The target is a TetR-family transcriptional regulator from Leptospira, and the binder is a nanobody. The site spans helical surfaces and an adjoining loop, with many charged side chains.

Target sequence: MKKKDGSPVYPTNGVFRNSRERILEGAAIAFARKGFHGTSLREISRECGLEQPSIYHHFHSKENLFRKALVATHLMILNDIRSRVIKDKGLREEVVSVFRAISDIARQFPDRAKLPFSLVYSAPENLVQEYTNHYGAQYRKLLDAAVDRNPPAKNAELKLSLLVDLLHSLILSISSERFFEDRVRGLEDRIDHILLS

Starting nanobody: QLQLVESGGGLVQPGGSLRLSCEASGFTFSRDGMYWYRQAPGKQRELVAFISSDGRTYYADSVKGRFTISRDNAKNTVYLQMNSLRPEDTAIYYCVTDLATFFDETRYWGKGTPVTVSS

Predicted complex (target, then binder):
């Protein structure tokens, strides 16, 4: 089917494209590069290959599209982390696997990792608060669960607090390649130091 | 529904080998990490091995060097190669995965395959 002047190519022979998923993927990529304010619906239209009226039909606003792209990216990343975490091998192994999963995912998908870990904080405050209240804390819950499964003999609250601080430090470094690699290089030694304290 | 079907268990002499297989199937398939657990008579279930979605492997100390976990994502199958088997390896072996939901995880267990190591 030849493309009309500026018109999208419609599916044929019963093949149905999931326009919503295509828009969501394109938005996630675009927002991960430039954040909320730096990304236009026109750029998202180019990224996903769909017209702006189709974007409005599915998502109604740039704000709602950002919210949905952020949640989808967060869930994808969180589930990938969970799939890499070892349970029932002891506290050290589980905690190391959490931090390793985060750092490996940030290396493998640097643009996608930036959205939930860094670029969300350049969005309007209401979106930041919504994310922080409902989704951002779920990464720390991986550490909460590790300690719950493998309680240390002493100083559990302090050790958890220090591990959470280390997690936040790693996440904040993801936006800067140099700082990120410096954080990753000493990560297991810091974990071992915390667990011995 | 996710189903985990183990096979390859049986009776084997000490020093022998077995290869367990676990085929995952169901309404929704996930690339989650896969575990082998075992439960000997009168004992609690214990971790044997884990393979992460990206291929990292972990082993219980008691089986390190003797057992090898692997996966074939094209066949949706995870394997446990068990070498140098000992009587204390006698157990029901379970294939296990955690399937993520939006806010939670549900652990799914296979029915188990019995392994008996006896002279």
């Amino acid at each position: 089917m030849k493309k009309k002047d500026g018109s999208p190519v419609y599916p044929t022979n019963g093949v149905f494209r999931n326009s919503r998923e295509r828009i969501l993927e394109g938005a996630a990529i675009a927002f991960a590069r430039k954040g909320f304010h730096g990304t236009s619906l026109r750029e998202i239209s180019r990224e996903c290959g769909l017209e702006q009226p189709s974007i409005y039909h599915h998502f109604h606003s740039k704000e709602n599209l950002f919210r949905k792209a952020l949640v989808a990216t967060h869930l994808m990343i969180l589930n990938d982390i969970r799939s890499r975490v070892i349970k029932d091998k002891g506290l050290r192994e589980e905690v190391v696997s959490v931090f390793r999963a985060i750092s490996d995912i940030a290396r493998q998908f640097p643009d996608r990792a930036k959205l939930p870990f860094s670029l969300v904080y350049s969005a309007p405050e209401n979106l930041v608060q919504e994310y922080t209240n409902h989704y951002g804390a779920q990464y720390r819950k991986l550490l909460d669960a590790a300690v719950d499964r493998n309680p240390p003999a002493k100083n559990a609250e302090l050790k958890l607090s220090l591990l959470v601080d280390l997690l936040h430090s790693l996440i904040l470094s993801i936006s800067s390649e140099r700082f990120f690699e410096d954080r990753v290089r000493g990560l297991e030694d810091r974990i071992d130091h915390i667990l011995l304290s | 529904q996710l189903q985990l079907v183990e096979s390859g268990g049986g009776l084997v002499q000490p020093g022998g080998s077995l290869r367990l297989s676990c085929e995952a199937s169901g309404f929704t398939f996930s690339r989650d990490g896969m575990y082998w657990y075992r439960q000997a008579p009168g004992k609690q279930r214990e971790l044997v091995a884990f393979i992460s979605s990206d291929g990292r492997t972990y082993y219980a100390d008691s089986v390190k060097g003797r057992f090898t976990i692997s996966r074939d994502n094209a066949k949706n199958t995870v394997y446990l190669q068990m070498n140098s088997l000992r009587p204390e390896d006698t157990a029901i072996y379970y294939c296990v995965t955690d399937l993520a939901t939006f806010f939670d995880e549900t652990r799914y267990w296979g029915k188990g395959t019995p392994v008996t190591v006896s002279s």

All structures and binding effects described here are computed, not measured. Residues are numbered sequentially along each chain, without an antibody numbering scheme. Every swap is in the binder, and each variant is built on and compared with the current lead, the best design so far.

Q: CDR1's R31 grazes target S83. CDR2's R56 forms a salt bridge with target D104 and lies against the like-charged target R100. Would R31Q/R56E disrupt binding?

A: Yes, predicted binding is severely disrupted, and no reliable pose emerges. A glutamate at 56 may repel target D104, though this pair cannot separate the two swaps.

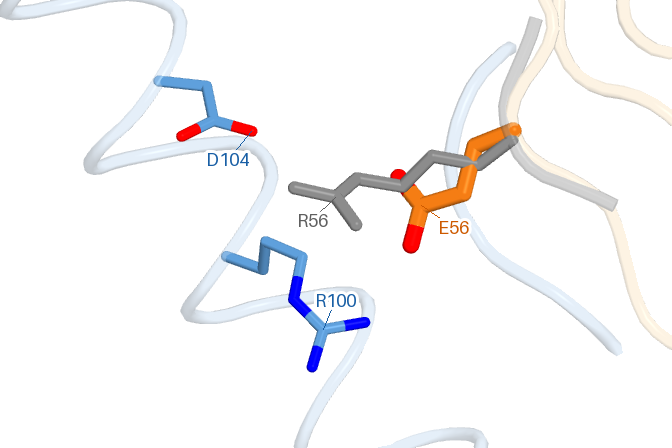
R56E overlaid on the lead's pose, with the old side chain gray, the new one orange, and target R100 and D104 blue. Only one of the repeated predictions is pictured each time, with dashes for its possible hydrogen bonds; the text follows the consensus of the predictions, so the two can differ.

Q: G33 in CDR1 makes only faint contact with target S83. True or false: G33S makes the nanobody a weaker binder.

A: True, it is predicted to be much weaker, with no settled placement. Serine may need space that is lacking here, or disfavor a backbone shape that glycine allows.

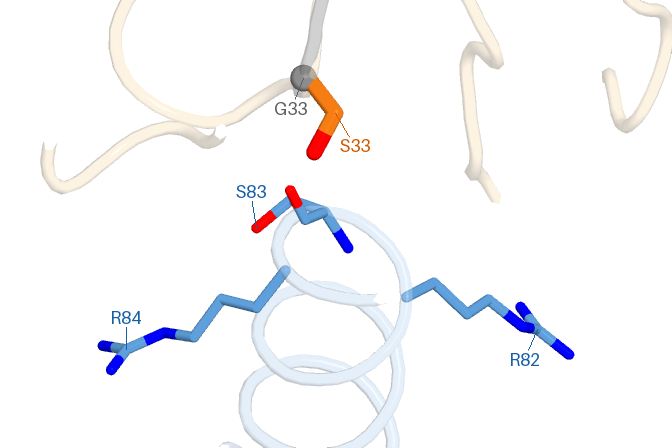
G33S overlaid on the lead's pose, near target R82, S83 and R84.

Q: CDR1's S30 has no consistent target contact, while CDR3's F102 rests against target L75. How is the thermodynamic favorability of binding affected by S30R/F102L?

A: It is predicted to go down. The pose is uncertain, so the contacts offer no explanation, and neither swap can be singled out.

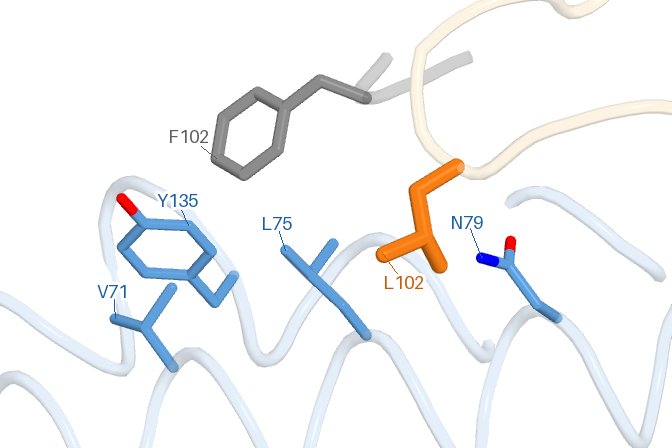
F102L overlaid on the lead's pose, near target V71, L75, N79 and Y135.

Q: E105 in CDR3 leans on target R82 and forms a salt bridge with target K87. Would E105Q disrupt binding?

A: Yes, modelled binding suffers badly, leaving no dependable pose. Glutamine is about the same size but neutral, which suggests that the negative charge matters.

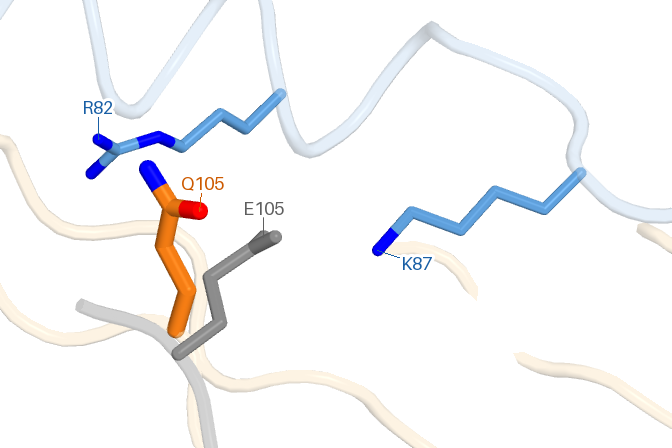
E105Q overlaid on the lead's pose, near target R82 and K87.

Q: Binder R56 lies against target R100 and pairs with target D104. True or false: R56W weakens binding.

A: True, predicted binding is far weaker, and the complex is poorly defined. Tryptophan can stack against arginine, but that apparently cannot make up for the lost salt bridge.

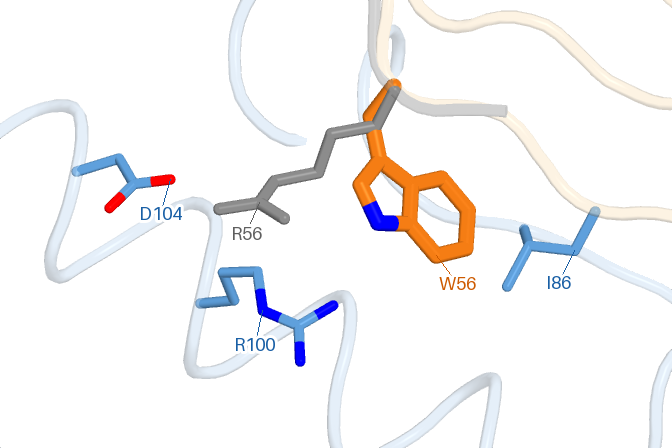
R56W overlaid on the lead's pose, near target I86, R100 and D104.

Q: A100 in CDR3 just brushes target N79 and R82. How does A100Y affect the favorability of binding?

A: It goes up sharply in the prediction, and this variant becomes the current lead. Y100 settles against target R82 and hydrogen-bonds to target K87. Binder S53 gains packing with target S83, while binder E105 loses its packing with target R82. Tyrosine probably fills space that alanine leaves open, while adding a polar contact.

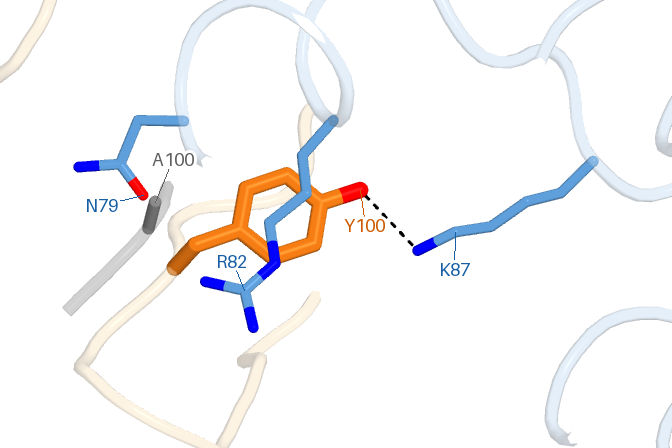
A100Y with target N79, R82 and K87.

Q: In CDR1, F29 makes no lasting target contact, and Y35 hydrogen-bonds to the backbone of target K87. Would F29P/Y35F disrupt binding?

A: Yes, a large loss is predicted, without a trustworthy pose. Phenylalanine lacks the bonding hydroxyl, and proline may distort the loop. Either or both could be responsible.

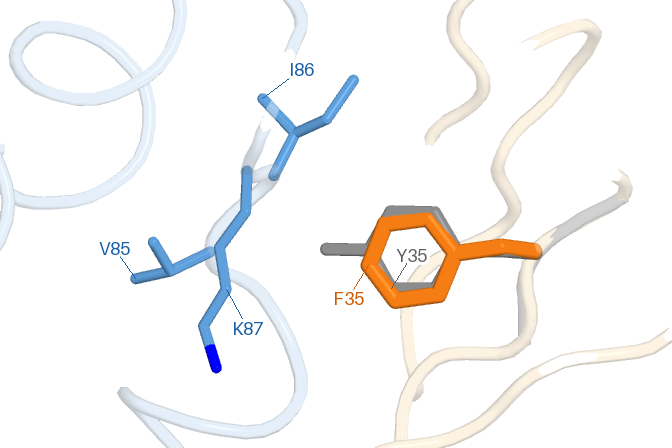
Y35F overlaid on the lead's pose, near target V85, I86 and K87.

Q: The current lead retains R56, alongside target R100 and bridged to target D104. True or false: R56Y makes it a weaker binder.

A: True, it is expected to bind far more weakly, and its placement is unclear. Tyrosine offers a ring and a hydroxyl, but likely cannot replace the attraction of opposite charges.

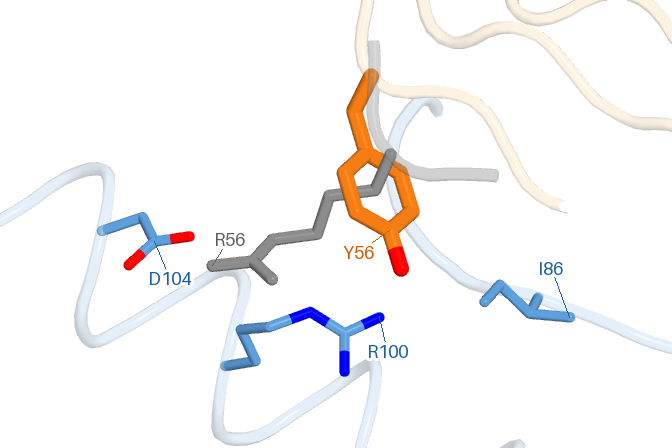
R56Y with target I86, R100 and D104.

Q: D98 in CDR3 forms a salt bridge with target K87. How is the favorability of binding affected by D98E?

A: The computed favorability drops steeply, and no convincing pose remains. Since the charge is unchanged, the extra methylene may push the carboxylate out of position.

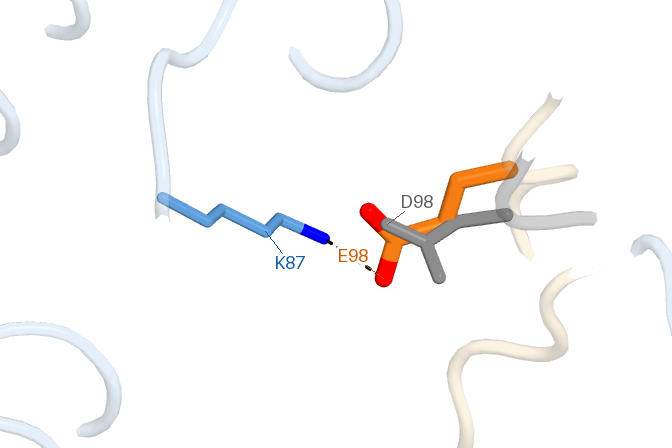
D98E with target K87.

Q: D54 in CDR2 sits against target R84 and forms a salt bridge with it, but is also near the like-charged target D104. Would D54F disrupt binding?

A: Yes, predicted binding is greatly impaired, and the pose is unresolved. Losing the bridge and adding bulk probably outweigh any relief from repulsion.

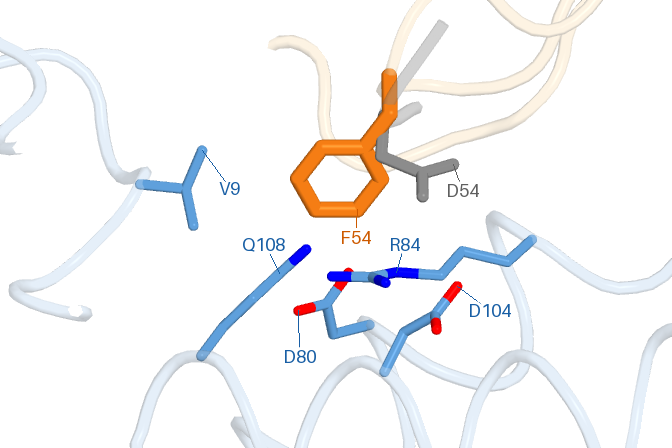
D54F with target V9, D80, R84, D104 and Q108.

Q: Binder R56 reaches along target R100 and pairs with target D104. True or false: R56N weakens binding.

A: True, modelled binding is much weaker, with no clear docking arrangement. A small polar residue fares poorly just as the aromatics do, suggesting a need for arginine's charge and reach.

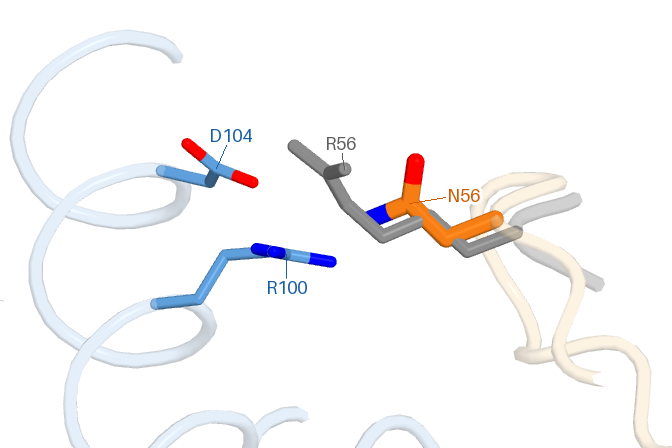
R56N with target R100 and D104.

Q: Binder Y35 hydrogen-bonds to the target backbone at K87. What does Y35Q do to the thermodynamic favorability of binding?

A: It falls a long way in the prediction, and the nanobody cannot be placed reliably. Glutamine can form hydrogen bonds, but may lack the reach and rigidity to make this one.

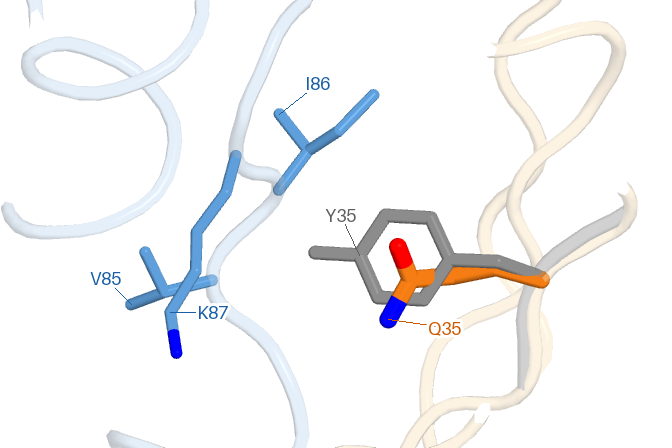
Y35Q overlaid on the lead's pose, near target V85, I86 and K87.

Q: F50 in CDR2 lies across target R84, V85 and I86. Would F50L disrupt binding?

A: Yes, heavy disruption is predicted, and the pose is in doubt. Leucine is also hydrophobic, but probably covers this stretch less well than a broad, flat ring.

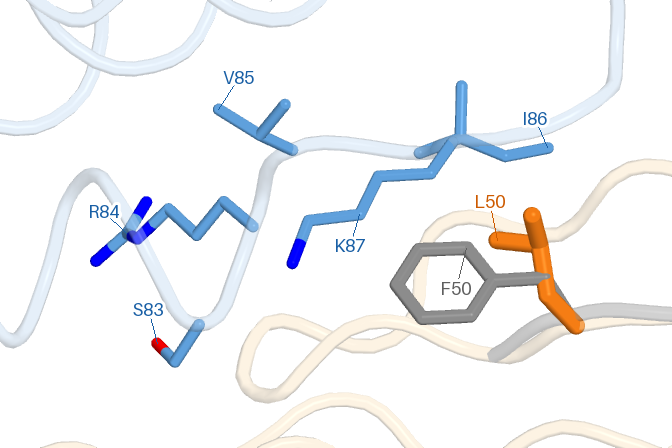
F50L overlaid on the lead's pose, near target S83 through K87.

Q: Binder Y100 rests on target R82 and hydrogen-bonds to target K87. True or false: Y100L makes the nanobody a weaker binder.

A: True, it is computed to be far weaker, with no well-defined pose. The likely cost is the loss of tyrosine's ring and hydroxyl.

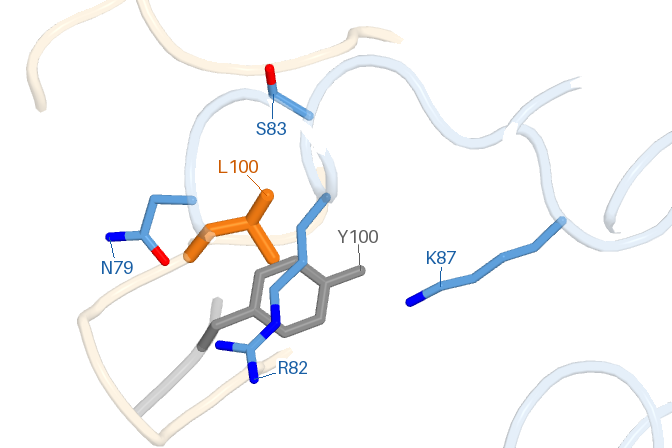
Y100L with target N79, R82, S83 and K87.

Q: D32 in CDR1 only skims target S83. How is the favorability of binding affected by D32Y?

A: It is predicted to go up, so D32Y joins A100Y in the current lead. Y32 still only skims target S83, but binder Y100 now hydrogen-bonds to the backbone of target R82 instead of to target K87. Direct contacts at 32 do not explain the gain, which may come from a shift in the neighboring loop.

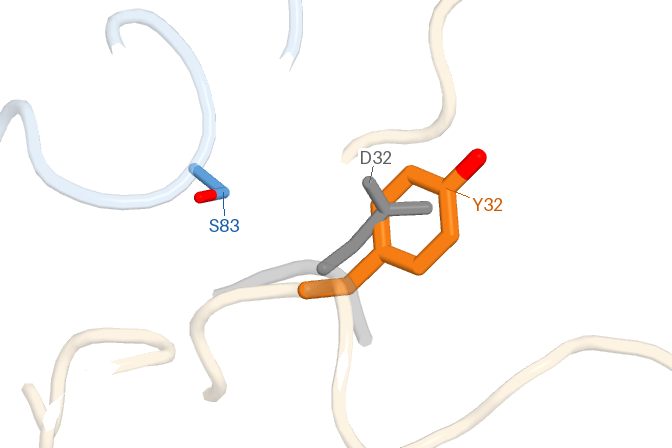
D32Y with target S83.

Q: With Y32 present, binder Y100 lies against target R82 and bonds to its backbone. Would Y100L disrupt binding in this setting?

A: Yes, predicted binding weakens, though less drastically than before. L100 nestles against target N79 and R82 but makes no hydrogen bond, suggesting that packing supplies only part of tyrosine's contribution.

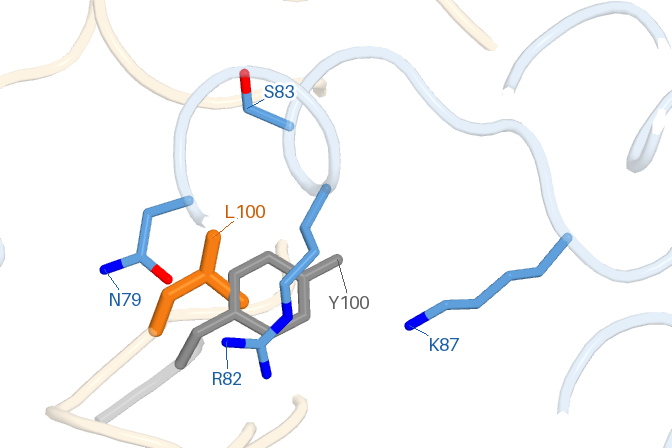
Y100L in the Y32 background, with target N79, R82, S83 and K87.

Q: Binder R31 now lightly contacts target Y10, P11, T12 and S83, and binder F102 rests on target L75. True or false: R31S/F102E weakens binding.

A: False, predicted binding strengthens, and both swaps enter the current lead. S31 grazes only target S83, and E102 stays against target L75. These contacts do not explain the gain. A more negative binder may suit this largely basic site, but neither swap is tested alone.

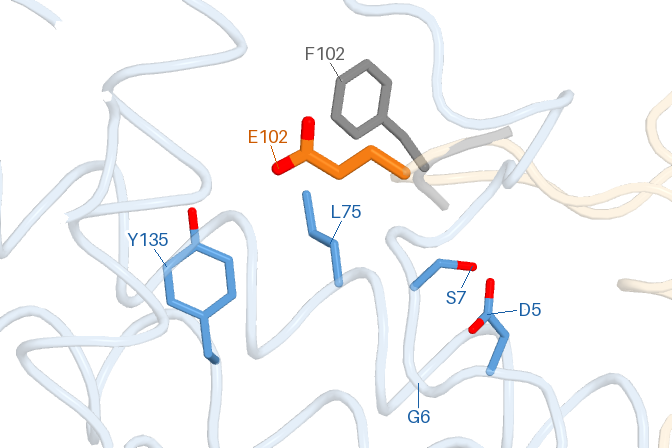
F102E with target D5, G6, S7, L75 and Y135.

The best design overall carries R31S/D32Y/A100Y/F102E. It is predicted to bind far better than the start, and its interface is modelled with confidence.

Final sequence: QLQLVESGGGLVQPGGSLRLSCEASGFTFSSYGMYWYRQAPGKQRELVAFISSDGRTYYADSVKGRFTISRDNAKNTVYLQMNSLRPEDTAIYYCVTDLYTEFDETRYWGKGTPVTVSS

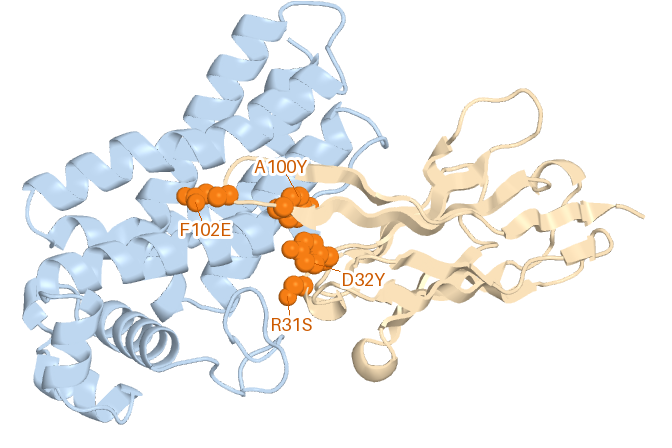
The final complex, with the target pale blue, the binder pale orange, and side chains that differ from the start as orange spheres.

The predictions favor a binder that matches the charges along target R82 to K89 and at nearby D104. That means acidic D54 facing target R84, acidic D98 and E105 facing target K87, and a long, positive R56 facing target D104. Binder Y37 and R107 also engage target D88, and binder D61 pairs with target K89, though no variant tests these.

They also favor aromatics at specific binder positions: F50 to cover target R84 to I86, and Y35 and Y100 to hydrogen-bond to the target backbone. Glycine is preferred to serine at 33. Y32 and the S31/E102 pair are favored for less clear reasons, while retaining the central salt bridges.

For predicted affinity, avoid removing the charges at 54, 56 and 105 or trading the rings at 35, 50 and 100 for smaller side chains. Be wary even of conservative swaps, since lengthening D98 by a single carbon carries a large computed cost.